The target is the probable Fe(2+)-trafficking protein.

Target sequence: MTRTVLCRKYKEELPGLERPPYPGAKGEDIYNHVSQQAWGDWQKHQTLLINERRLNMMNAEDRKFLQGEMDKYLSGEEYAKADGYVPPAE

Starting binder sequence: MNKKIEELAKLVEERLEEAIKKGMSPRMARYIKRLLRNILKSDDSPAMKYQLLVNLLFMLDFFLEEAEKKAQ

Here is the predicted structure of the unmutated complex.
């Protein structure tokens, strides 16, 4: 039996994660509102950001930047306003 | 990349030690230690190990932020 969530990013019922990815309130928020697909897409985007912005994850400021980008990426509301999710044309 | 992974793993250990001092449960601490060990022992690529270690760091950063708000 596959659990589903109303995915906040894609605005539809999609398969959810098997367990929270983080402990505490952050993990529960993602577990209840972010689909497997959205989480996987974030993991790919995270790697892209690290490489393109040349982030150093030993640096606390770079970690904060990436954490803020995660919140924006997984948020349905901010995604619609400022930086819409735009798949590359090619 | 191996040097970057070793540095990041050491940071994870340091942040975990800090989290334990700030009241992280022994069960959660053991879980994070197990995840770290599994990442380092795995056959995953260095890039994948780096990504997994970043996720561990985020676990610790989120815990420490909440602990700081409650303690202060």
């Amino acid at each position: 039996m596959t659990r589903t969530v109303l995915c906040r990013k894609y605005k539809e019922e999609l398969p959810g994660l098997e367990r929270p990815p983080y402990p505490g309130a952050k993990g529960e928020d993602i577990y209840n509102h972010v689909s497997q697909q959205a989480w996987g897409d974030w993991q790919k985007h995270q790697t892209l950001l690290i490489n393109e912005r040349r982030l150093n994850m030993m640096n606390a400021e770079d970690r904060k930047f990436l954490q803020g980008e995660m919140d924006k990426y997984l948020s349905g509301e901010e995604y619609a306003k400022a930086d819409g999710y735009v798949p590359p044309a090619e | 990349m191996n040097k970057k992974i070793e540095e990041l793993a050491k940071l994870v250990e340091e942040r975990l030690e800090e989290a334990i001092k700030k009241g992280m449960s022994p069960r959660m601490a053991r879980y994070i230690k197990r995840l770290l060990r599994n990442i380092l022992k795995s056959d995953d690529s260095p890039a994948m190990k780096y990504q997994l270690l970043v996720n561990l760091l985020f676990m610790l950063d989120f815990f420490l932020e909440e602990a700081e708000k409650k303690a202060q």

All structures and binding changes here are computed predictions, not laboratory measurements.

Problem. Characterise the effect of the binder substitutions Glu7Asp, Leu11Tyr and Phe58Trp on binding.

Solution. Predicted binding suffers greatly. Tyr11 gains a hydrogen bond to target Arg63 and Asp7 still touches target Met58, but binder Leu8 loses target Met57 and Met58. Trp58 trades target Arg63 for Met70. The larger rings may disturb the fit, and the starting binder remains the working design.

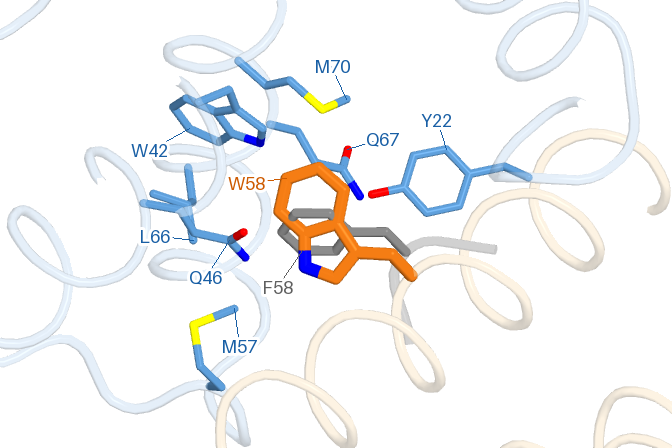
Phe58Trp near target Tyr22, Leu66, Gln67 and Met70, with the old side chain gray, the new one orange and target residues blue. The close-ups each come from a single predicted structure, whose polar contacts are dashed; the text counts only contacts that most of the models share.

Problem. Where does the variant with Gln51Phe, Asn55His and Asp61Glu land relative to the working design?

Solution. Above it, by prediction, so all three carry forward. On the binder's third helix, Phe51 replaces hydrogen bonds to target Gln43 with packing. His55 leaves Gln43, hydrogen-bonds to the target's Pro21 backbone and rests against Pro21 and Tyr22. The longer Glu61 keeps the salt bridge to target Arg63 and hydrogen bond to Gln67, adding packing on Arg63. Broader packing plausibly helps, though no substitution is isolated.

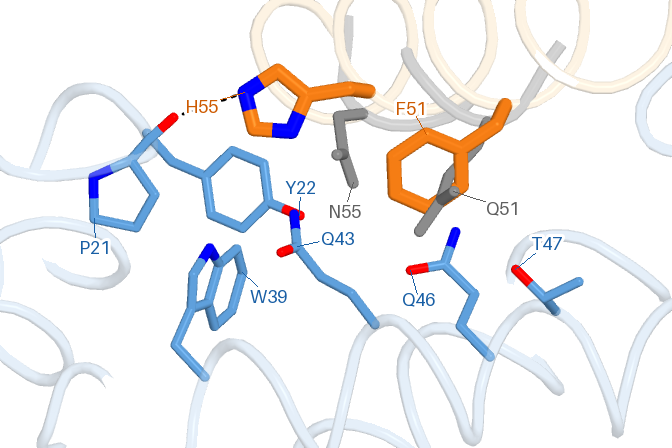
Asn55His and Gln51Phe near target Pro21, Tyr22 and Gln43.

Problem. Would a variant with Leu8Ile, Phe58Ala and Glu61Ser beat the working design?

Solution. Probably not; it is predicted to fall far short, with no reliable placement. Alanine removes a ring that touches target Tyr22, Arg63, Leu66, Gln67 and Met70, and serine cannot form the salt bridge. Either loss could matter.

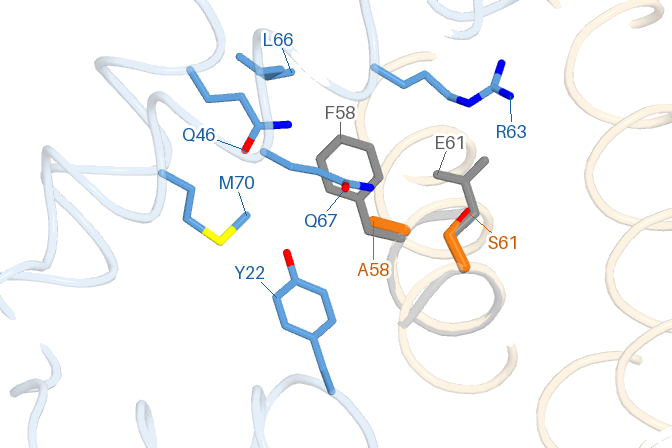
Phe58Ala and Glu61Ser, overlaid on the earlier pose, near target Tyr22, Arg63 and Gln67.

Problem. Following Val54Ala, Phe58Trp and Glu65Ser, how does the binder compare with the working design?

Solution. It is expected to bind far worse, and its position is uncertain. Binder Glu65 has no stable contact to lose, so the likelier causes are reduced cover for target Met57 from Ala54 and crowding by Trp58.

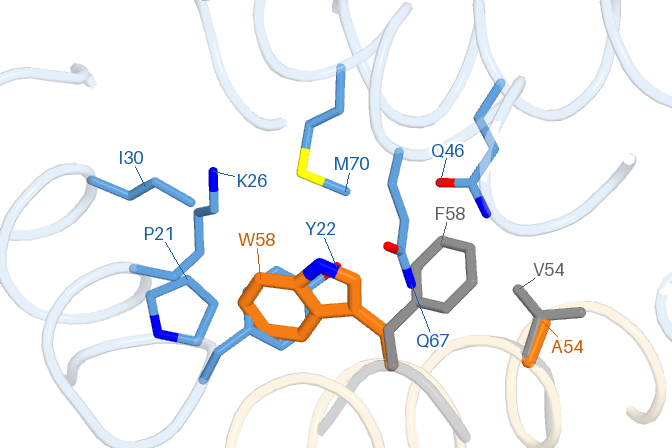
Phe58Trp and Val54Ala, overlaid on the earlier pose, near target Tyr22, Gln46 and Met70.

Problem. Would Leu11Lys, Tyr50Asp and Phe51Tyr be worth keeping?

Solution. No, predicted binding declines sharply and no dependable complex emerges. Charges replace the side chains lying against target Met58 and Met57, which may suit that greasy loop poorly. The hydroxyl added at binder position 51 cannot be judged separately.

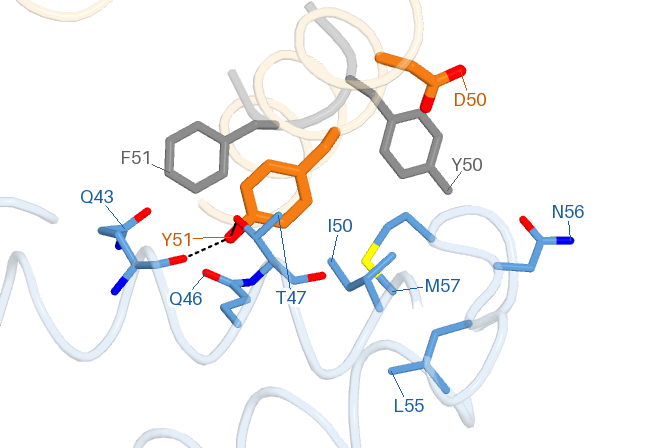
Phe51Tyr and Tyr50Asp near target Gln43, Ile50 and Met57.

Problem. Characterise the effect of Leu8Trp, Phe51His and Phe62Gly.

Solution. The prediction is strongly unfavourable, with no settled binding mode. Glycine removes the ring lying against target Tyr22, Lys26 and Gln67 and tends to loosen helices. Trp8 may also be too bulky beside target Met57 and Met58.

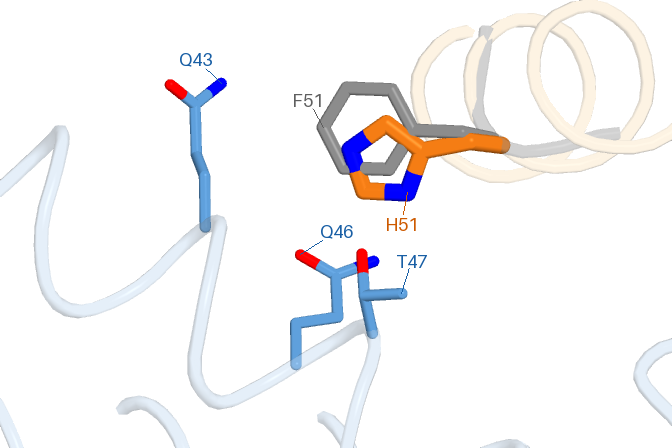
Phe51His, overlaid on the earlier pose, near target Gln43, Gln46 and Thr47.

Problem. Where does the variant with Leu57Gln, Phe62Trp and Glu66His land?

Solution. Far below the working design, as modelled, and in a different orientation. Binder position 57 loses target Arg63, and position 66 loses target Gly24 and its hydrogen bond to the Ala25 backbone. Trp62 leaves the phenylalanine's site and only grazes target Lys44.

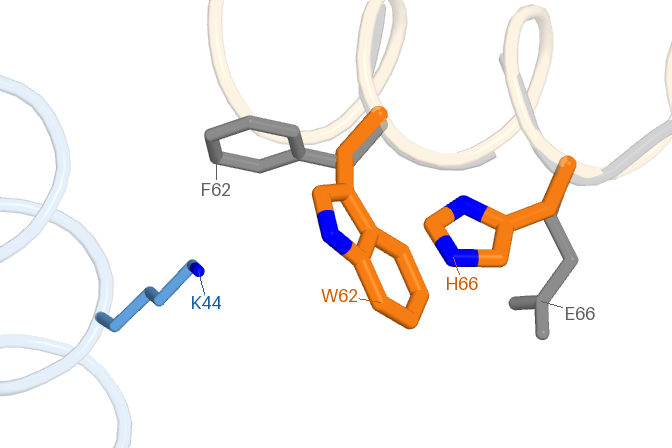
Phe62Trp and Glu66His near target Lys44, with the old binder overlaid on the new pose.

Problem. Would a variant with Phe58Tyr and Phe62Glu beat the working design?

Solution. Probably not; predicted binding is much weaker, without a trustworthy arrangement. Both original rings pack against target Tyr22 and Gln67. Burying a hydroxyl and a carboxylate there probably costs more in lost hydration than it returns.

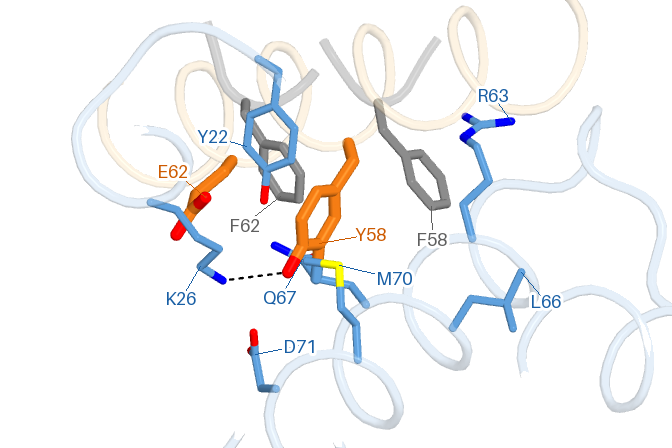
Phe58Tyr and Phe62Glu near target Tyr22, Lys26, Leu66 and Gln67.

Problem. Following Tyr50Asn and Glu66Arg, how does the binder compare?

Solution. It is predicted to bind far worse, with no clear docking position. Asn50 removes a ring from target Met57. Arg66 reverses the charge at the start of the target helix bearing Ala25, where exposed backbone NH groups generally favour an acid.

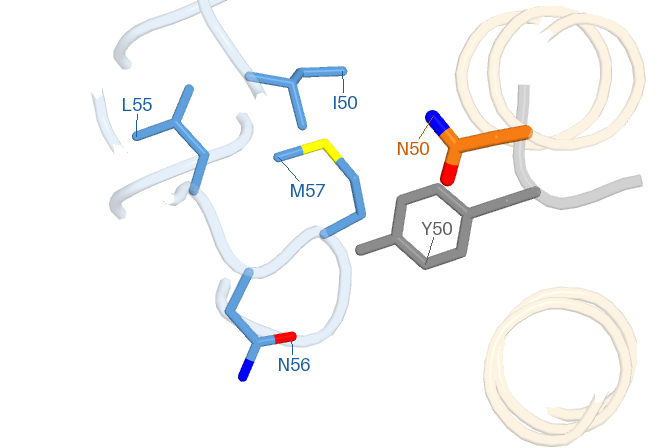
Tyr50Asn near target Ile50, Asn56 and Met57.

Problem. Would Glu7Leu, Leu11Val and Glu66Arg be worth keeping?

Solution. No, computed binding drops steeply and placement is again unreliable. Binder positions 7 and 11 both touch target Met58, which the shorter valine may struggle to reach. Arg66 recurs from the previous round, making it a suspect without proving it responsible.

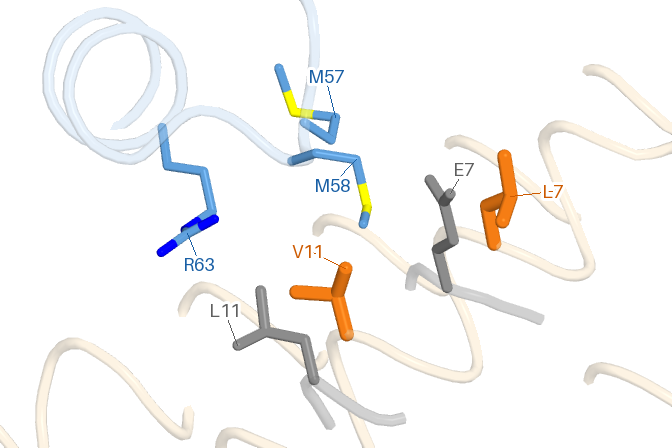
Leu11Val and Glu7Leu near target Met57, Met58 and Arg63.

Problem. Characterise the effect of Glu7Tyr, Phe58Ile and Met59Tyr.

Solution. Predicted binding suffers heavily, and the complex is poorly defined. Isoleucine is hydrophobic but may not fill the site of the flat ring. Tyr59 puts a rigid group where flexible methionine lies against target Tyr22 and Pro23.

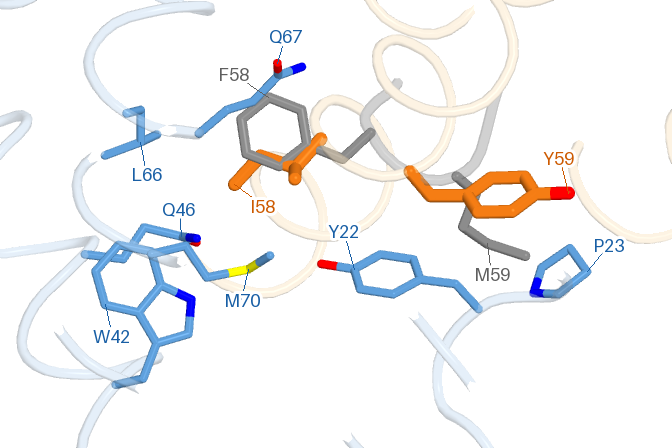
Phe58Ile and Met59Tyr near target Tyr22, Pro23 and Leu66.

Problem. Where does the variant with Phe51Trp and Phe62Tyr land?

Solution. Below the working design, by prediction. Trp51 still touches target Gln43, and Tyr62 keeps its partners while adding target Met70, which binder Phe58 loses. Such similar contacts do not explain the decline.

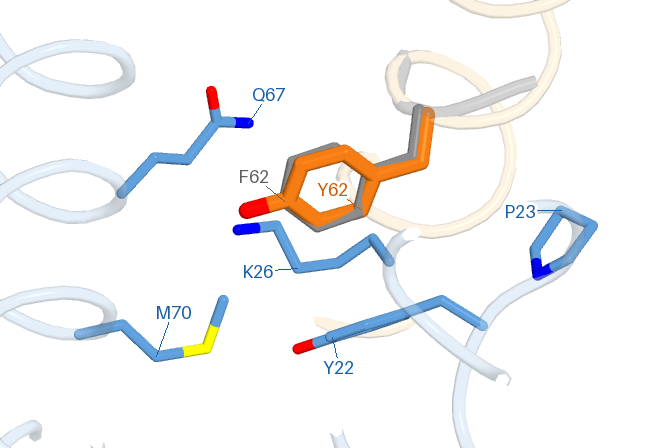
Phe62Tyr near target Tyr22, Lys26, Gln67 and Met70.

Problem. Would a variant with Glu7Met and Met48Arg beat the working design?

Solution. Most likely, yes; predicted binding improves and both carry forward. On the first helix, Met7 packs against target Met58 as glutamate did, but offers an uncharged, greasier partner. That may be the benefit, although Arg48, which has no persistent target contact, could act indirectly.

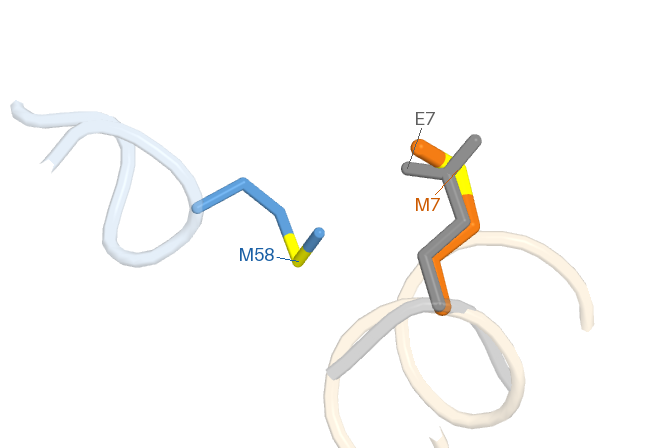
Glu7Met beside target Met58.

Problem. Following Glu61Lys, Phe62Trp and Phe63Met, how does the binder compare?

Solution. It is expected to bind far worse, with no credible placement. Lys61 swaps the salt bridge to target Arg63 for likely repulsion, and Trp62 enlarges a well-packed ring. Binder Phe63 only brushes target Pro23, so its replacement seems less important.

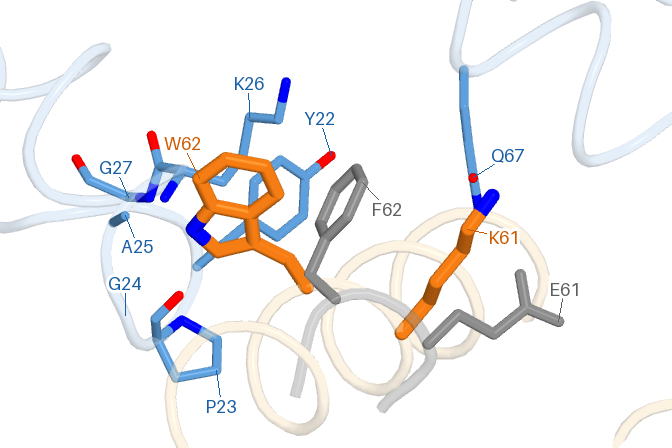
Phe62Trp and Glu61Lys, overlaid on the earlier pose, near target Tyr22, Lys26 and Gln67.

Problem. Would Glu6Arg, Val54Ile and Glu66Asp be worth keeping?

Solution. Yes, predicted binding improves, and all three join the working design. Ile54 offers an extra carbon against target Met57, which binder Phe58 now also reaches. Asp66 loses target Gly24 but keeps the Ala25 backbone hydrogen bond, and Arg6 makes no lasting contact. Snugger packing around Met57 is one plausible reason.

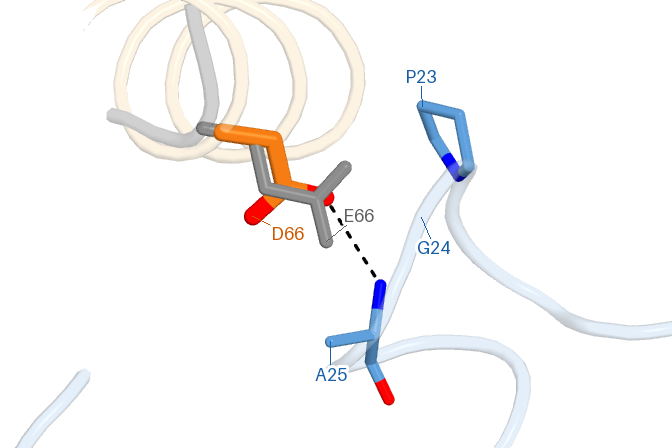
Glu66Asp near target Pro23, Gly24 and Ala25.

Problem. Characterise the effect of Ile5Val, Leu60Ile and Ala67Val.

Solution. Predicted binding is essentially unaltered, so none is adopted. These conservative substitutions have no stable target contact before or after. Binder Phe58 picks up target Met70 without evident benefit.

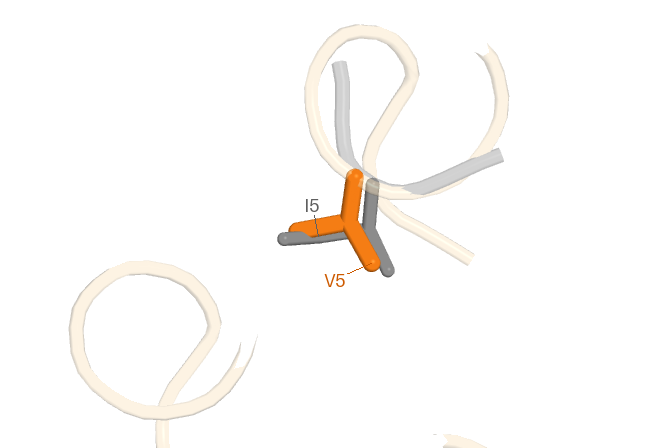
Ile5Val, with no target residue close enough to draw.

Problem. Where does the variant with Asn2Ser and Tyr50Glu land?

Solution. On par with the working design by prediction, and it is not adopted. Binder position 2 stays clear of the target. Glu50 gives up tyrosine's packing and backbone hydrogen bond with target Met57, barely reaching it. The tyrosine thus seems dispensable here, which cautions against blaming its loss for the earlier Asp50 and Asn50 results.

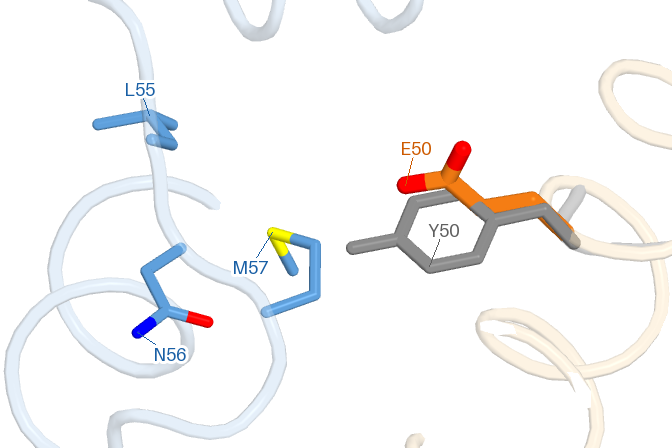
Tyr50Glu near target Leu55, Asn56 and Met57.

Problem. Would a variant with Lys10Arg, Arg15Leu and Leu57Ile beat the working design?

Solution. Probably not; they are predicted to be even, so the working design stands. Leu15 removes a positive charge near target Arg63, but Ile57 barely reaches that arginine and binder Tyr50 loses its hydrogen bond. Arg10 stays off the interface. The effects may cancel or simply be small.

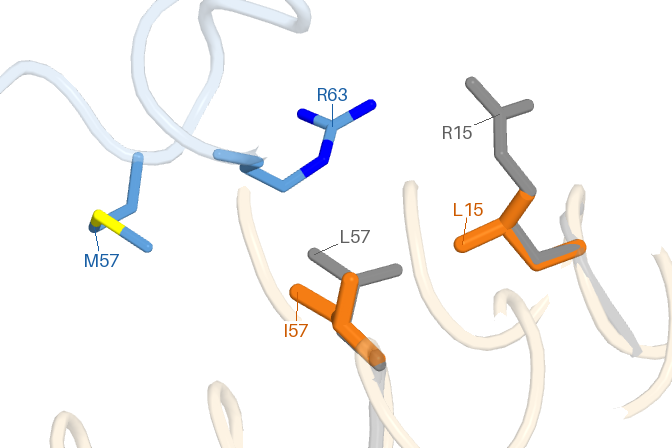
Leu57Ile and Arg15Leu near target Met57 and Arg63.

Problem. Following Tyr50Glu and Ala67Val, how does the binder compare?

Solution. It is predicted to bind comparably, and neither is kept. Glu50 again only skims target Met57, while Val67 has no regular contact, reinforcing that both positions have some latitude.

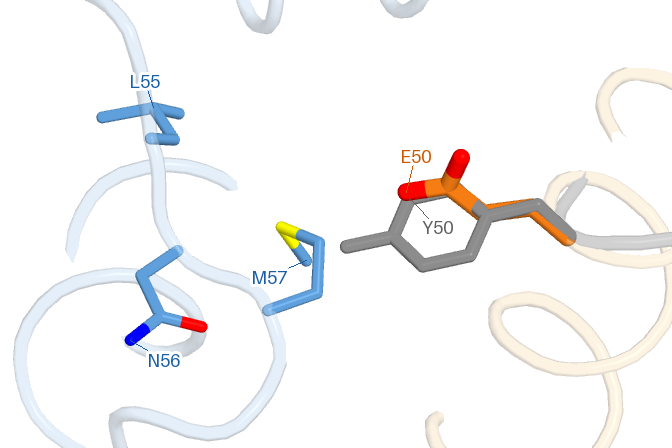
Tyr50Glu beside target Leu55, Asn56 and Met57.

The best design carries Glu6Arg, Glu7Met, Met48Arg, Gln51Phe, Val54Ile, Asn55His, Asp61Glu and Glu66Asp. It is predicted to bind far better than the starting binder, through a confidently modelled interface.

Final sequence: MNKKIRMLAKLVEERLEEAIKKGMSPRMARYIKRLLRNILKSDDSPARKYFLLIHLLFMLEFFLEDAEKKAQ

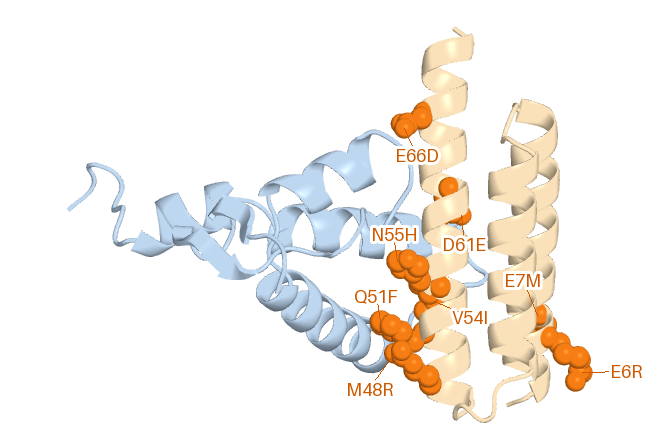
The final complex, with the target pale blue, the binder pale orange and side chains that differ from the start as orange spheres.

The predictions favour phenylalanines at binder positions 58 and 62, against the target surface formed by Tyr22, Lys26, Leu66, Gln67 and Met70. Every variant replacing either ring scores worse, though always alongside other substitutions. The target's Met57 and Met58 appear to want medium-sized hydrophobic partners, here binder Met7, Leu8, Leu11 and Ile54. Binder Phe51 covers target Gln43, while His55 and Met59 meet the target loop from Pro21 to Pro23.

Acids are favoured at binder position 61, facing target Arg63 and Gln67, and at 66, facing the target's Ala25 backbone. Binder positions 15, 50 and 57 seem more forgiving. The predictions argue against positive charges at 61 or 66, bulky rings at 8 or 11, and shrinking, enlarging or adding polarity to the two central phenylalanines.